# Nanobody substitutions at the Rpo11 interface

The target is DNA-directed RNA polymerase subunit Rpo11.

Target sequence: MELKILKESGNKIEIEIKDETHTFLNLLKEKTWHAGANQASYMVEHPYLSHPKITVIAKNPRKVLNDAAQMIVNEAKEFYEEFKRAAKVK

Starting nanobody, numbered sequentially along the chain: QVQLVESGGGSVQAGGSLRLSCAASGQTSSLQYFGWFRQAPGKEREGVAALTPVLGLTYYADSVKGRFTVSLDNAKNTVYLQMNSLKPEDTALYYCAANKKVILLDIPEDEIDYWGQGTQVTVSA

Predicted starting complex, target first:
Amino acid sequence: MELKILKESGNKIEIEIKDETHTFLNLLKEKTWHAGANQASYMVEHPYLSHPKITVIAKNPRKVLNDAAQMIVNEAKEFYEEFKRAAKVK
Amino acid sequence: QVQLVESGGGSVQAGGSLRLSCAASGQTSSLQYFGWFRQAPGKEREGVAALTPVLGLTYYADSVKGRFTVSLDNAKNTVYLQMNSLKPEDTALYYCAANKKVILLDIPEDEIDYWGQGTQVTVSA
Repeated sequence: MELKILKESGNKIEIEIKDETHTFLNLLKEKTWHAGANQASYMVEHPYLSHPKITVIAKNPRKVLNDAAQMIVNEAKEFYEEFKRAAKVK
Repeated sequence: QVQLVESGGGSVQAGGSLRLSCAASGQTSSLQYFGWFRQAPGKEREGVAALTPVLGLTYYADSVKGRFTVSLDNAKNTVYLQMNSLKPEDTALYYCAANKKVILLDIPEDEIDYWGQGTQVTVSA
């Protein structure tokens, strides 16, 4: 997956993630709300011709996106540890 | 503590290729971001490429997109920057960077936890 910054201002950032589907971007959008975004939206203008985009409006959009990504990483690590424990029980 | 050591710099003619390496040592399991930065003579240091290992996300500056590729060898704790179709404008001191927290986007240098010493890349016309 490849990330590109499309637009940025003091309170707003728009990013594009190449080779990604709705699942990751919807998760990222939801985590930006938990990380303190004032607004977060997800859009795919032309699903066959363009890559999905997320727009975040917050006091510090970069921090909100980084914090949201950190939440996703933490949850993935917890799932992995639970999987390892389950694999040992049998 | 994490230490980063770059290698693979050198001189090459325009159109050529180089591969930079950044070997990480110490508490490398804490690292959730790797980045490559460069500083050309008389210019500010700029982000070139980045990788977030757990998410599998990469980022490239527009000036190098399609020419440079960042990758990670987890077994060796080594980050690579493959540089193809090199141009004289790519001449710079290249730095490896790493961070304990996830960074999705290009960020200010003062938020980076660890820096390497740098390796020189020179591209002649």

All structures and outcomes here are computed predictions, with no experimental test behind them.

## CDR2, CDR3 and the surface they share

Trial 1 is Leu57Arg + Thr58Gly + Tyr59Asn. Binder Leu57 rests against target Met1, Ile17 and Phe24, Thr58 pairs its backbone with target Met1 and Leu3, and Tyr59 covers target Leu3 and Ile5. Next to the starting design, this variant is predicted to bind far worse. It finds no reliable binding position, plausibly because two hydrophobic side chains turn polar while glycine loosens the paired backbone.

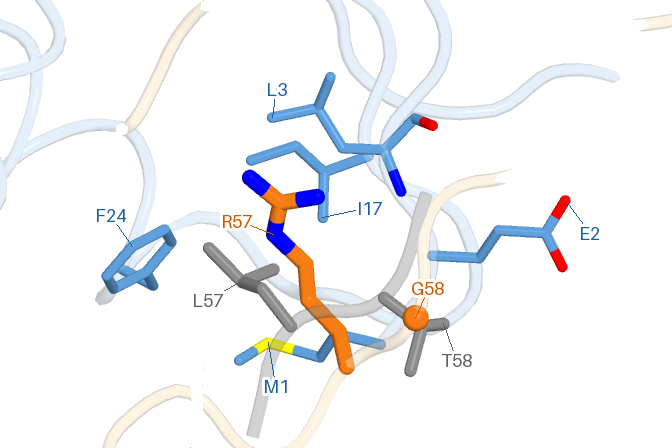
Leu57Arg and Thr58Gly overlaid on the earlier pose, with old side chains gray, new ones orange and target Met1, Leu3, Ile17 and Phe24 blue. Only one of the repeated predictions is pictured each time, with dashes for its possible hydrogen bonds; some don't hold up in repeat predictions, and the text doesn't count them.

Trial 2 is Gly56Ser + Thr58Asp + Leu104Ser. Binder Gly56 and Thr58 hydrogen-bond to the target's N-terminal strand. Binder Leu104 lies on target Leu65 and Ala69, its backbone bonded to Asn66. Versus the current lead, the variant is probably a much weaker binder. Its placement is uncertain, though lost hydrophobic cover at position 104 may contribute.

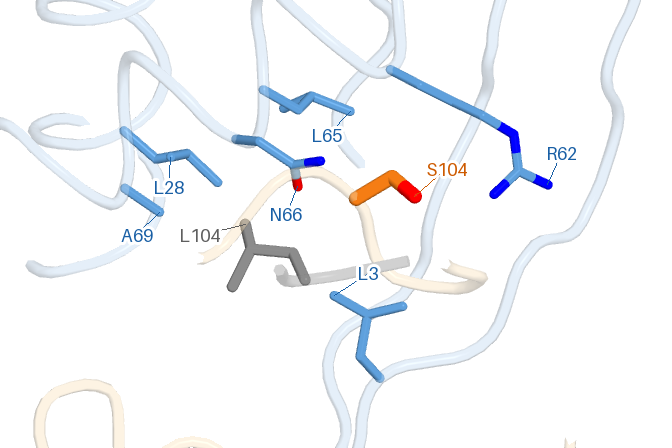
Leu104Ser overlaid on the earlier pose, near target Leu65, Asn66 and Ala69.

Trial 3 turns to Leu104Glu + Leu105Ile + Ile107Val. Binder Leu104 sits on the target helix, Leu105 contacts target Leu3, Ile5, Ile13 and Arg62, and Ile107 grazes target Asn66. The combination badly hurts modelled binding. No dependable complex emerges, and the likeliest cost is placing a charge on a nonpolar patch.

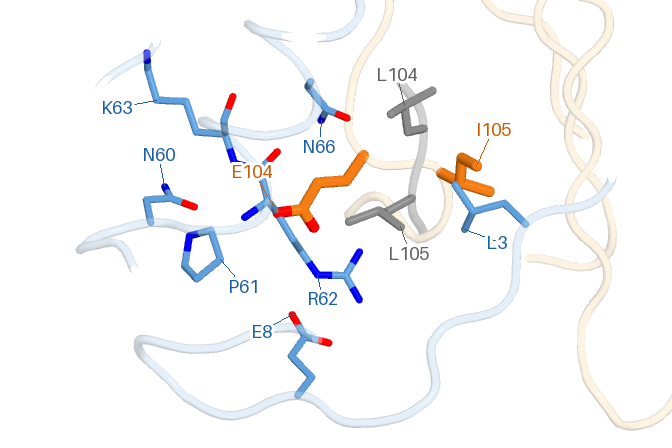
Leu104Glu and Leu105Ile overlaid on the earlier pose, near target Leu3, Arg62 and Asn66.

Trial 4 is Val102Leu + Asp106Tyr. Binder Val102 touches target Ala69, Gln70 and Val73, and the Asp106 backbone bonds to target Arg62. Should these substitutions be made, recognition is expected to stay about the same, so neither is kept. Binder Leu102 retains only Ala69 of those three and moves its backbone bond from target Gln70 to Asn66. Binder Tyr106 just brushes target Arg62, while Leu57 gains target Leu3, perhaps offsetting the losses.

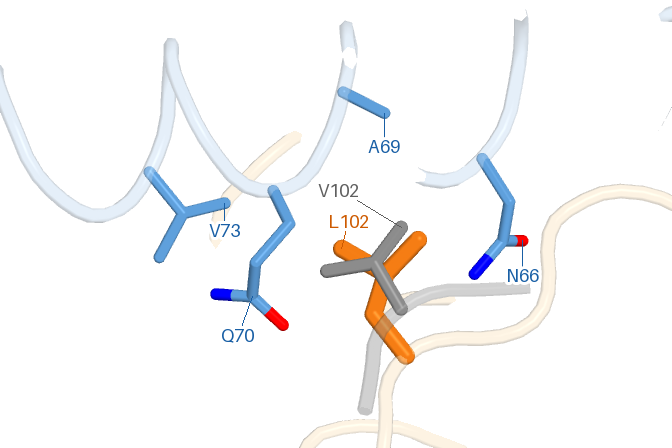
Val102Leu beside target Asn66, Ala69, Gln70 and Val73.

Trial 5 is Gln32Asp + Gly56Arg + Leu105Phe. Binder Gln32 hydrogen-bonds to target Gln70, Gly56 pairs with the backbone of target Met1, and Leu105 lies between the target's strands and Arg62. In the prediction, this mutant looks like an improvement, and it becomes the current lead. Binder Asp32 and Arg56 preserve the old bonds, and Asp32 adds a salt bridge to target Lys77. Binder Phe105 also reaches target Ile15 and Leu65, and Asp106 gains a salt bridge to target Arg62. Fuller packing and matched charges probably help, but no single substitution can take the credit.

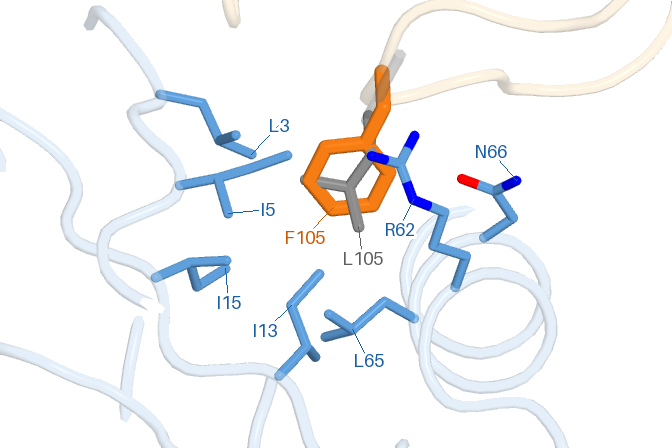
Leu105Phe among target Leu3, Ile5, Ile13, Ile15, Arg62 and Leu65.

## The target's helix face and strand edge

Trial 6 is Leu55Tyr + Leu104Gly. In the current lead, Leu55 nestles against target Phe24, Ala69, Ile72 and Val73, and Leu104 against target Leu3, Leu65 and Ala69. Entry note: the variant is computed to bind far less tightly. It has no convincing docked arrangement. Tyrosine may crowd one hydrophobic site while glycine empties the other.

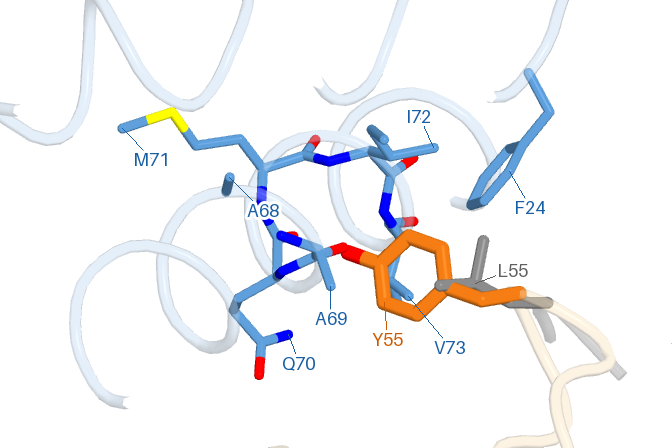
Leu55Tyr overlaid on the earlier pose, near target Phe24, Ala69, Ile72 and Val73.

Trial 7 is Thr58Asp + Ile103Thr. Binder Thr58 bonds to the backbone of target Met1 and Leu3, while Ile103 skims target Asn66. Next to the current lead, the variant is predicted to bind about equally well, and it is set aside. Binder Asp58 loses the strand bonds and the neighbouring leucines shift their contacts. Binder Thr103 gains a hydrogen bond to target Asn66, which may compensate.

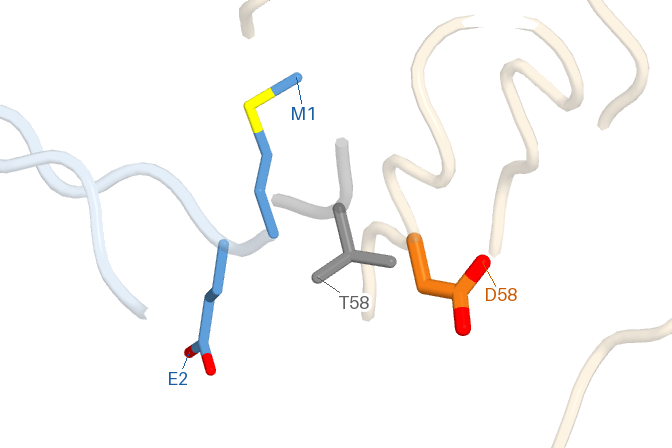
Thr58Asp beside target Met1 and Glu2.

Trial 8 is Tyr59Asp + Val102Thr + Leu104Gln. Binder Tyr59 covers target Leu3 and Ile5, while Val102 and Leu104 meet the target helix around Ala69. Versus the current lead, this is expected to be a far weaker binder. Its contacts cannot be assigned with confidence, but all three substitutions bring more polar groups to a largely hydrophobic surface, where shedding water is probably costly.

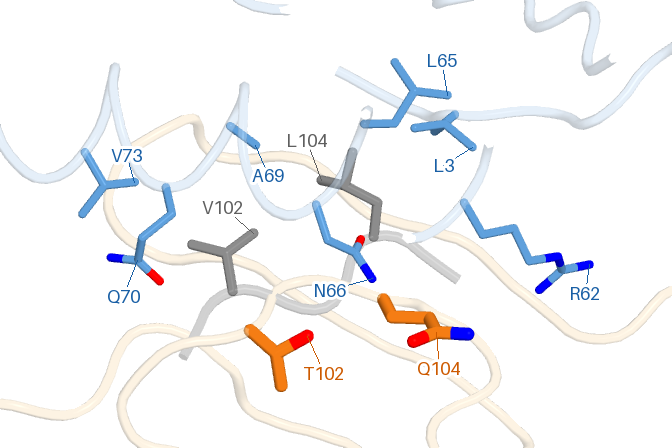
Val102Thr and Leu104Gln overlaid on the earlier pose, near target Leu65, Ala69, Gln70 and Val73.

## CDR1 and the loops across the interface

Trial 9 takes up Asp32Tyr + Leu104Val. Binder Asp32 bonds to target Gln70 and Lys77, and Leu104 spans target Leu3, Leu65 and Ala69. The pair hurts predicted binding. Binder Tyr32 leans on target Val73 and hydrogen-bonds to Lys77, while the Val104 side chain reaches only target Leu3. The salt bridges to target Lys77 and Arg62 both disappear, which together with thinner packing could explain the decline.

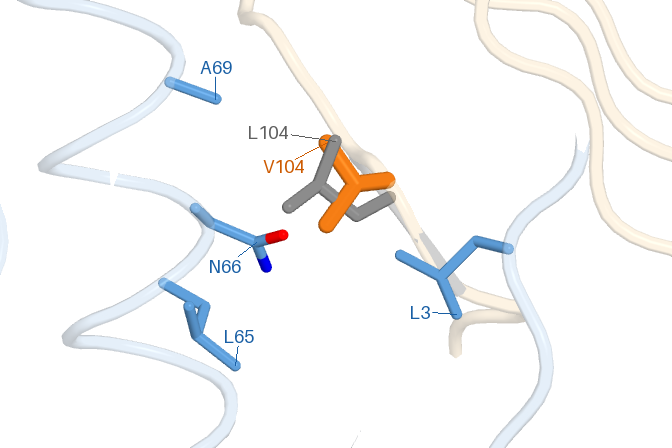
Leu104Val near target Leu3, Leu65, Asn66 and Ala69.

Trial 10 is Asp32Leu + Val54Phe. Binder Asp32 engages target Gln70 and Lys77, and Val54 touches target Val73. Should both be made, modelled recognition continues roughly unaltered, so the current lead stays. Binder Leu32 trades the polar bonds for contact with target Val73, and Phe54 spreads over target Val73, Ala76 and Lys77. The added packing may balance the missing salt bridge.

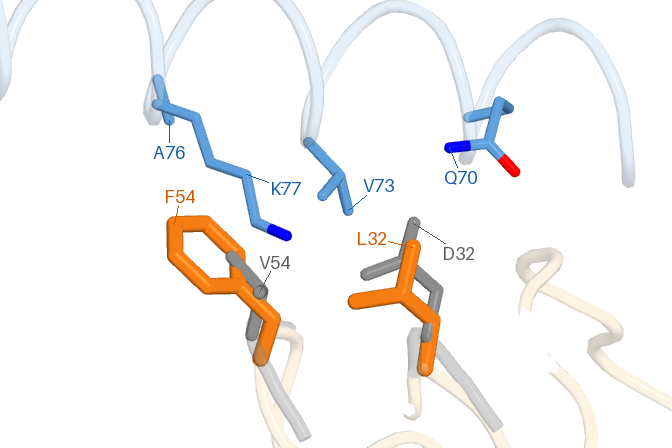
Val54Phe and Asp32Leu beside target Gln70, Val73, Ala76 and Lys77.

Trial 11 is Leu57Trp + Leu104Asn. Binder Leu57 contacts target Met1, Ile17 and Phe24, and Leu104 bridges the target's strand and helix. Entry note: this variant is predicted to bind much less tightly than the current lead. No trustworthy binding mode appears. Tryptophan may be too bulky for its site, and asparagine too polar to replace leucine.

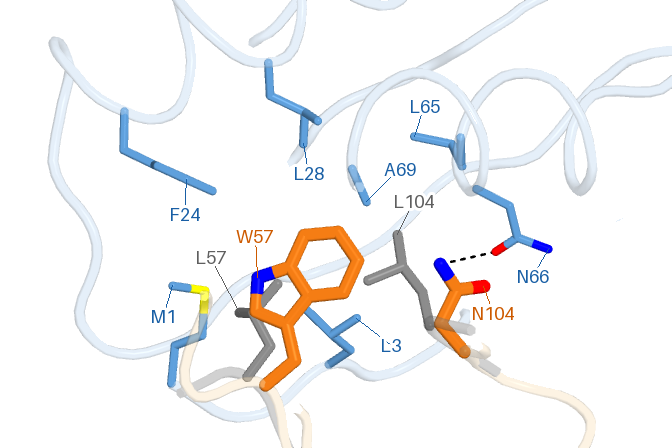
Leu57Trp and Leu104Asn with target Met1, Leu3, Phe24, Leu65 and Ala69.

Trial 12 is Ser29Thr + Asp106Pro. Binder Ser29 lightly touches target Lys77, and Asp106 holds target Arg62 by a backbone hydrogen bond and a salt bridge. Next to the current lead, the variant binds about as well in the model and is not adopted. Binder Thr29 makes no lasting contact, and Pro106 keeps only the backbone bond. The salt bridge seems dispensable here, perhaps because binder Lys101 and Phe105 gain contacts with target Gln70 and Asn66, respectively.

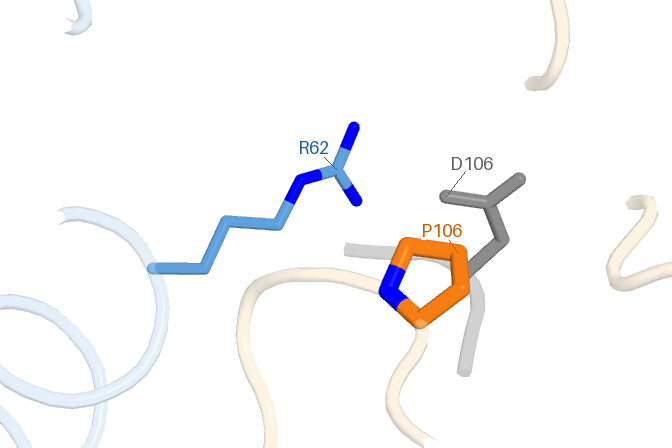
Asp106Pro beside target Arg62.

Trial 13 is Leu57Ser + Pro108Glu. Binder Leu57 lies against target Met1, Ile17 and Phe24, whereas Pro108 has no consistent target partner. Versus the current lead, the variant is predicted to be the stronger binder, and both substitutions carry forward. Binder Ser57 touches target Met1 and Leu3, Leu55 gains target Met1, and Thr58 loses one bond to that residue. Binder Glu108 still has no steady partner. A small residue at 57 may let CDR2 settle against the strand, but the contacts do not clearly explain the gain.

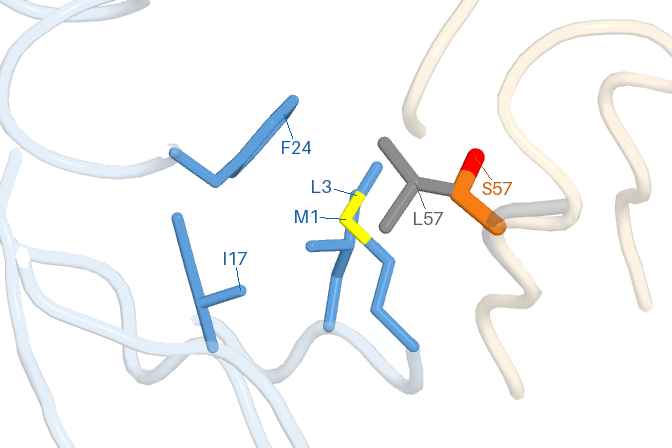
Leu57Ser near target Met1, Leu3, Ile17 and Phe24.

Trial 14 considers Asp32Phe + Val54Thr. Binder Asp32 bonds to target Gln70 and Lys77, and Val54 rests on target Val73. The pair hurts computed binding. Both new side chains touch only target Val73, and binder Ser57 loses target Leu3. The polar bonds probably go uncompensated here, without the broad Phe54 contact of trial 10.

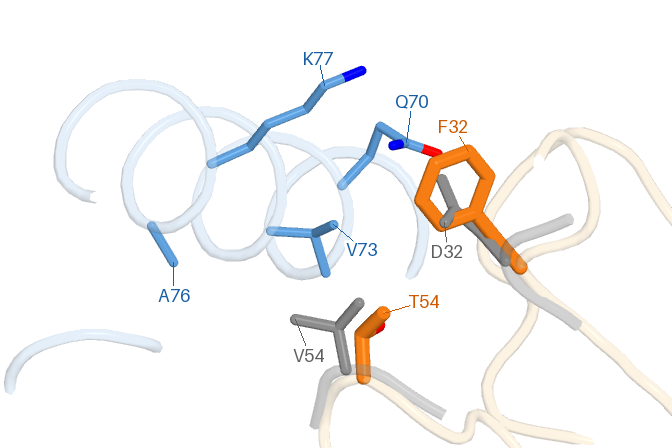
Asp32Phe and Val54Thr beside target Gln70, Val73, Ala76 and Lys77.

Trial 15 is Leu31Ile + Tyr33Thr, at two CDR1 positions without stable target contacts. Should these substitutions be made, recognition is predicted to improve, so the variant becomes the current lead. Neither new residue engages the target. Binder Thr58 recovers its bond to target Met1, Val102 picks up target Ala69, and Ser57 loses target Leu3. The effect is presumably indirect, perhaps through the shape of the loop around Asp32.

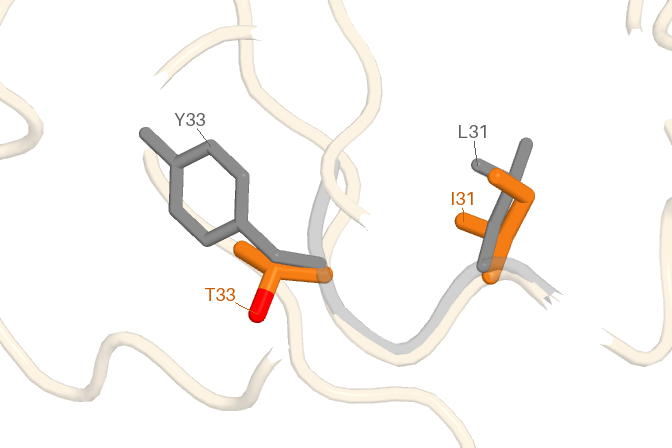
Leu31Ile and Tyr33Thr, with no target residue close enough to draw.

## Binder Tyr59 and the interface rim

Trial 16 is Asp32Trp + Tyr59Val. Binder Asp32 pairs with target Gln70 and Lys77, and Tyr59 shields target Leu3 and Ile5. As modelled, the mutant looks like a large step backward. Binder Trp32 lies on target Val73 and Lys77, Val59 loses hold of the strand, and Leu55 leaves target Ala69 and Ile72. A new salt bridge from binder Arg56 to target Glu20 apparently cannot repay these losses.

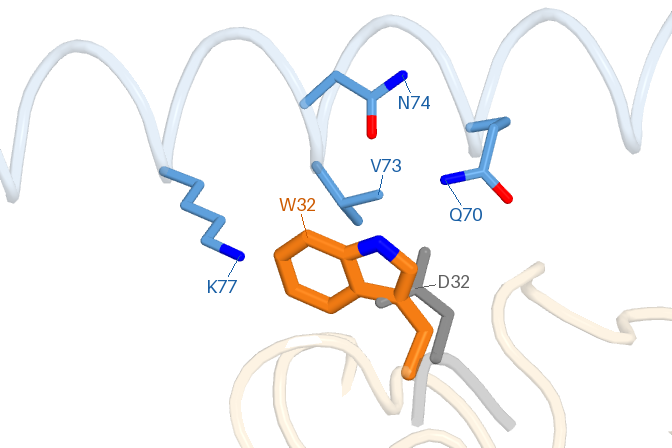
Asp32Trp beside target Gln70, Val73, Asn74 and Lys77.

Trial 17 is Tyr59Pro + Lys101Leu. Binder Tyr59 covers target Leu3 and Ile5, and Lys101 scarcely reaches target Gln70. Entry note: the variant is expected to bind far less tightly than the current lead. Binder Leu101 settles on target Gln70, but Pro59 makes no steady contact. Binder Thr58 loses its backbone pairing with target Met1, and Leu55 again leaves target Ala69 and Ile72. This repeated pattern suggests that Tyr59 helps seat the whole of CDR2.

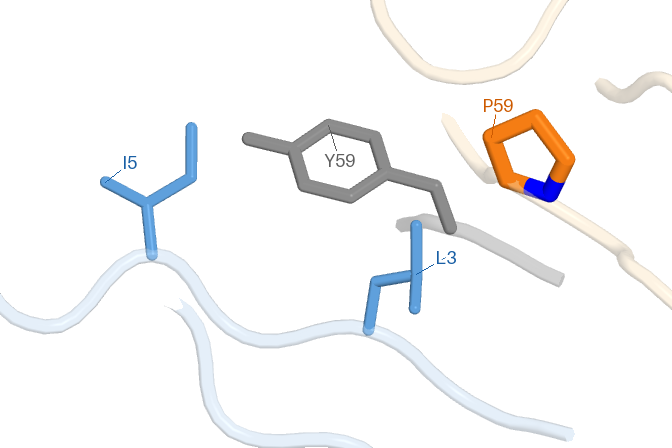
Tyr59Pro near target Leu3 and Ile5.

## The whole interface

The best design overall comes from trial 15 and carries Leu31Ile + Gln32Asp + Tyr33Thr + Gly56Arg + Leu57Ser + Leu105Phe + Pro108Glu. It is predicted to bind far better than the start, with moderate confidence in the modelled interface.

Final sequence: QVQLVESGGGSVQAGGSLRLSCAASGQTSSIDTFGWFRQAPGKEREGVAALTPVLRSTYYADSVKGRFTVSLDNAKNTVYLQMNSLKPEDTALYYCAANKKVILFDIEEDEIDYWGQGTQVTVSA

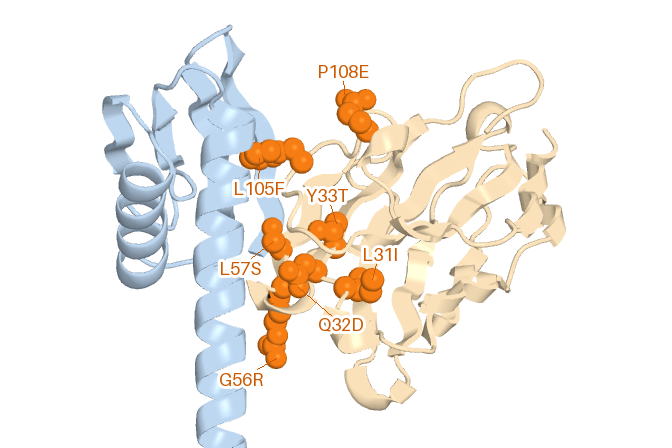
The final complex, with the target pale blue, the binder pale orange and side chains that differ from the start as orange spheres.

The predictions favor a binder that covers the hydrophobic surface between Rpo11's strands and helix. Binder Leu55, Val102 and Leu104 supply aliphatic packing on the helix, while aromatic Tyr59 and Phe105 cover target Leu3 and Ile5. The backbones of binder residues 56 and 58 pair with the target's first strand, and a small serine between them is favored. At the rim, binder Asp32 complements target Gln70 and Lys77, while position 106 tolerates quite different side chains.

The predictions argue against shrinking Leu104 or making it polar, removing the ring of Tyr59, placing arginine or tryptophan at 57, and swapping Asp32 for an aromatic residue. Every trial combines substitutions, so each of these preferences remains an inference.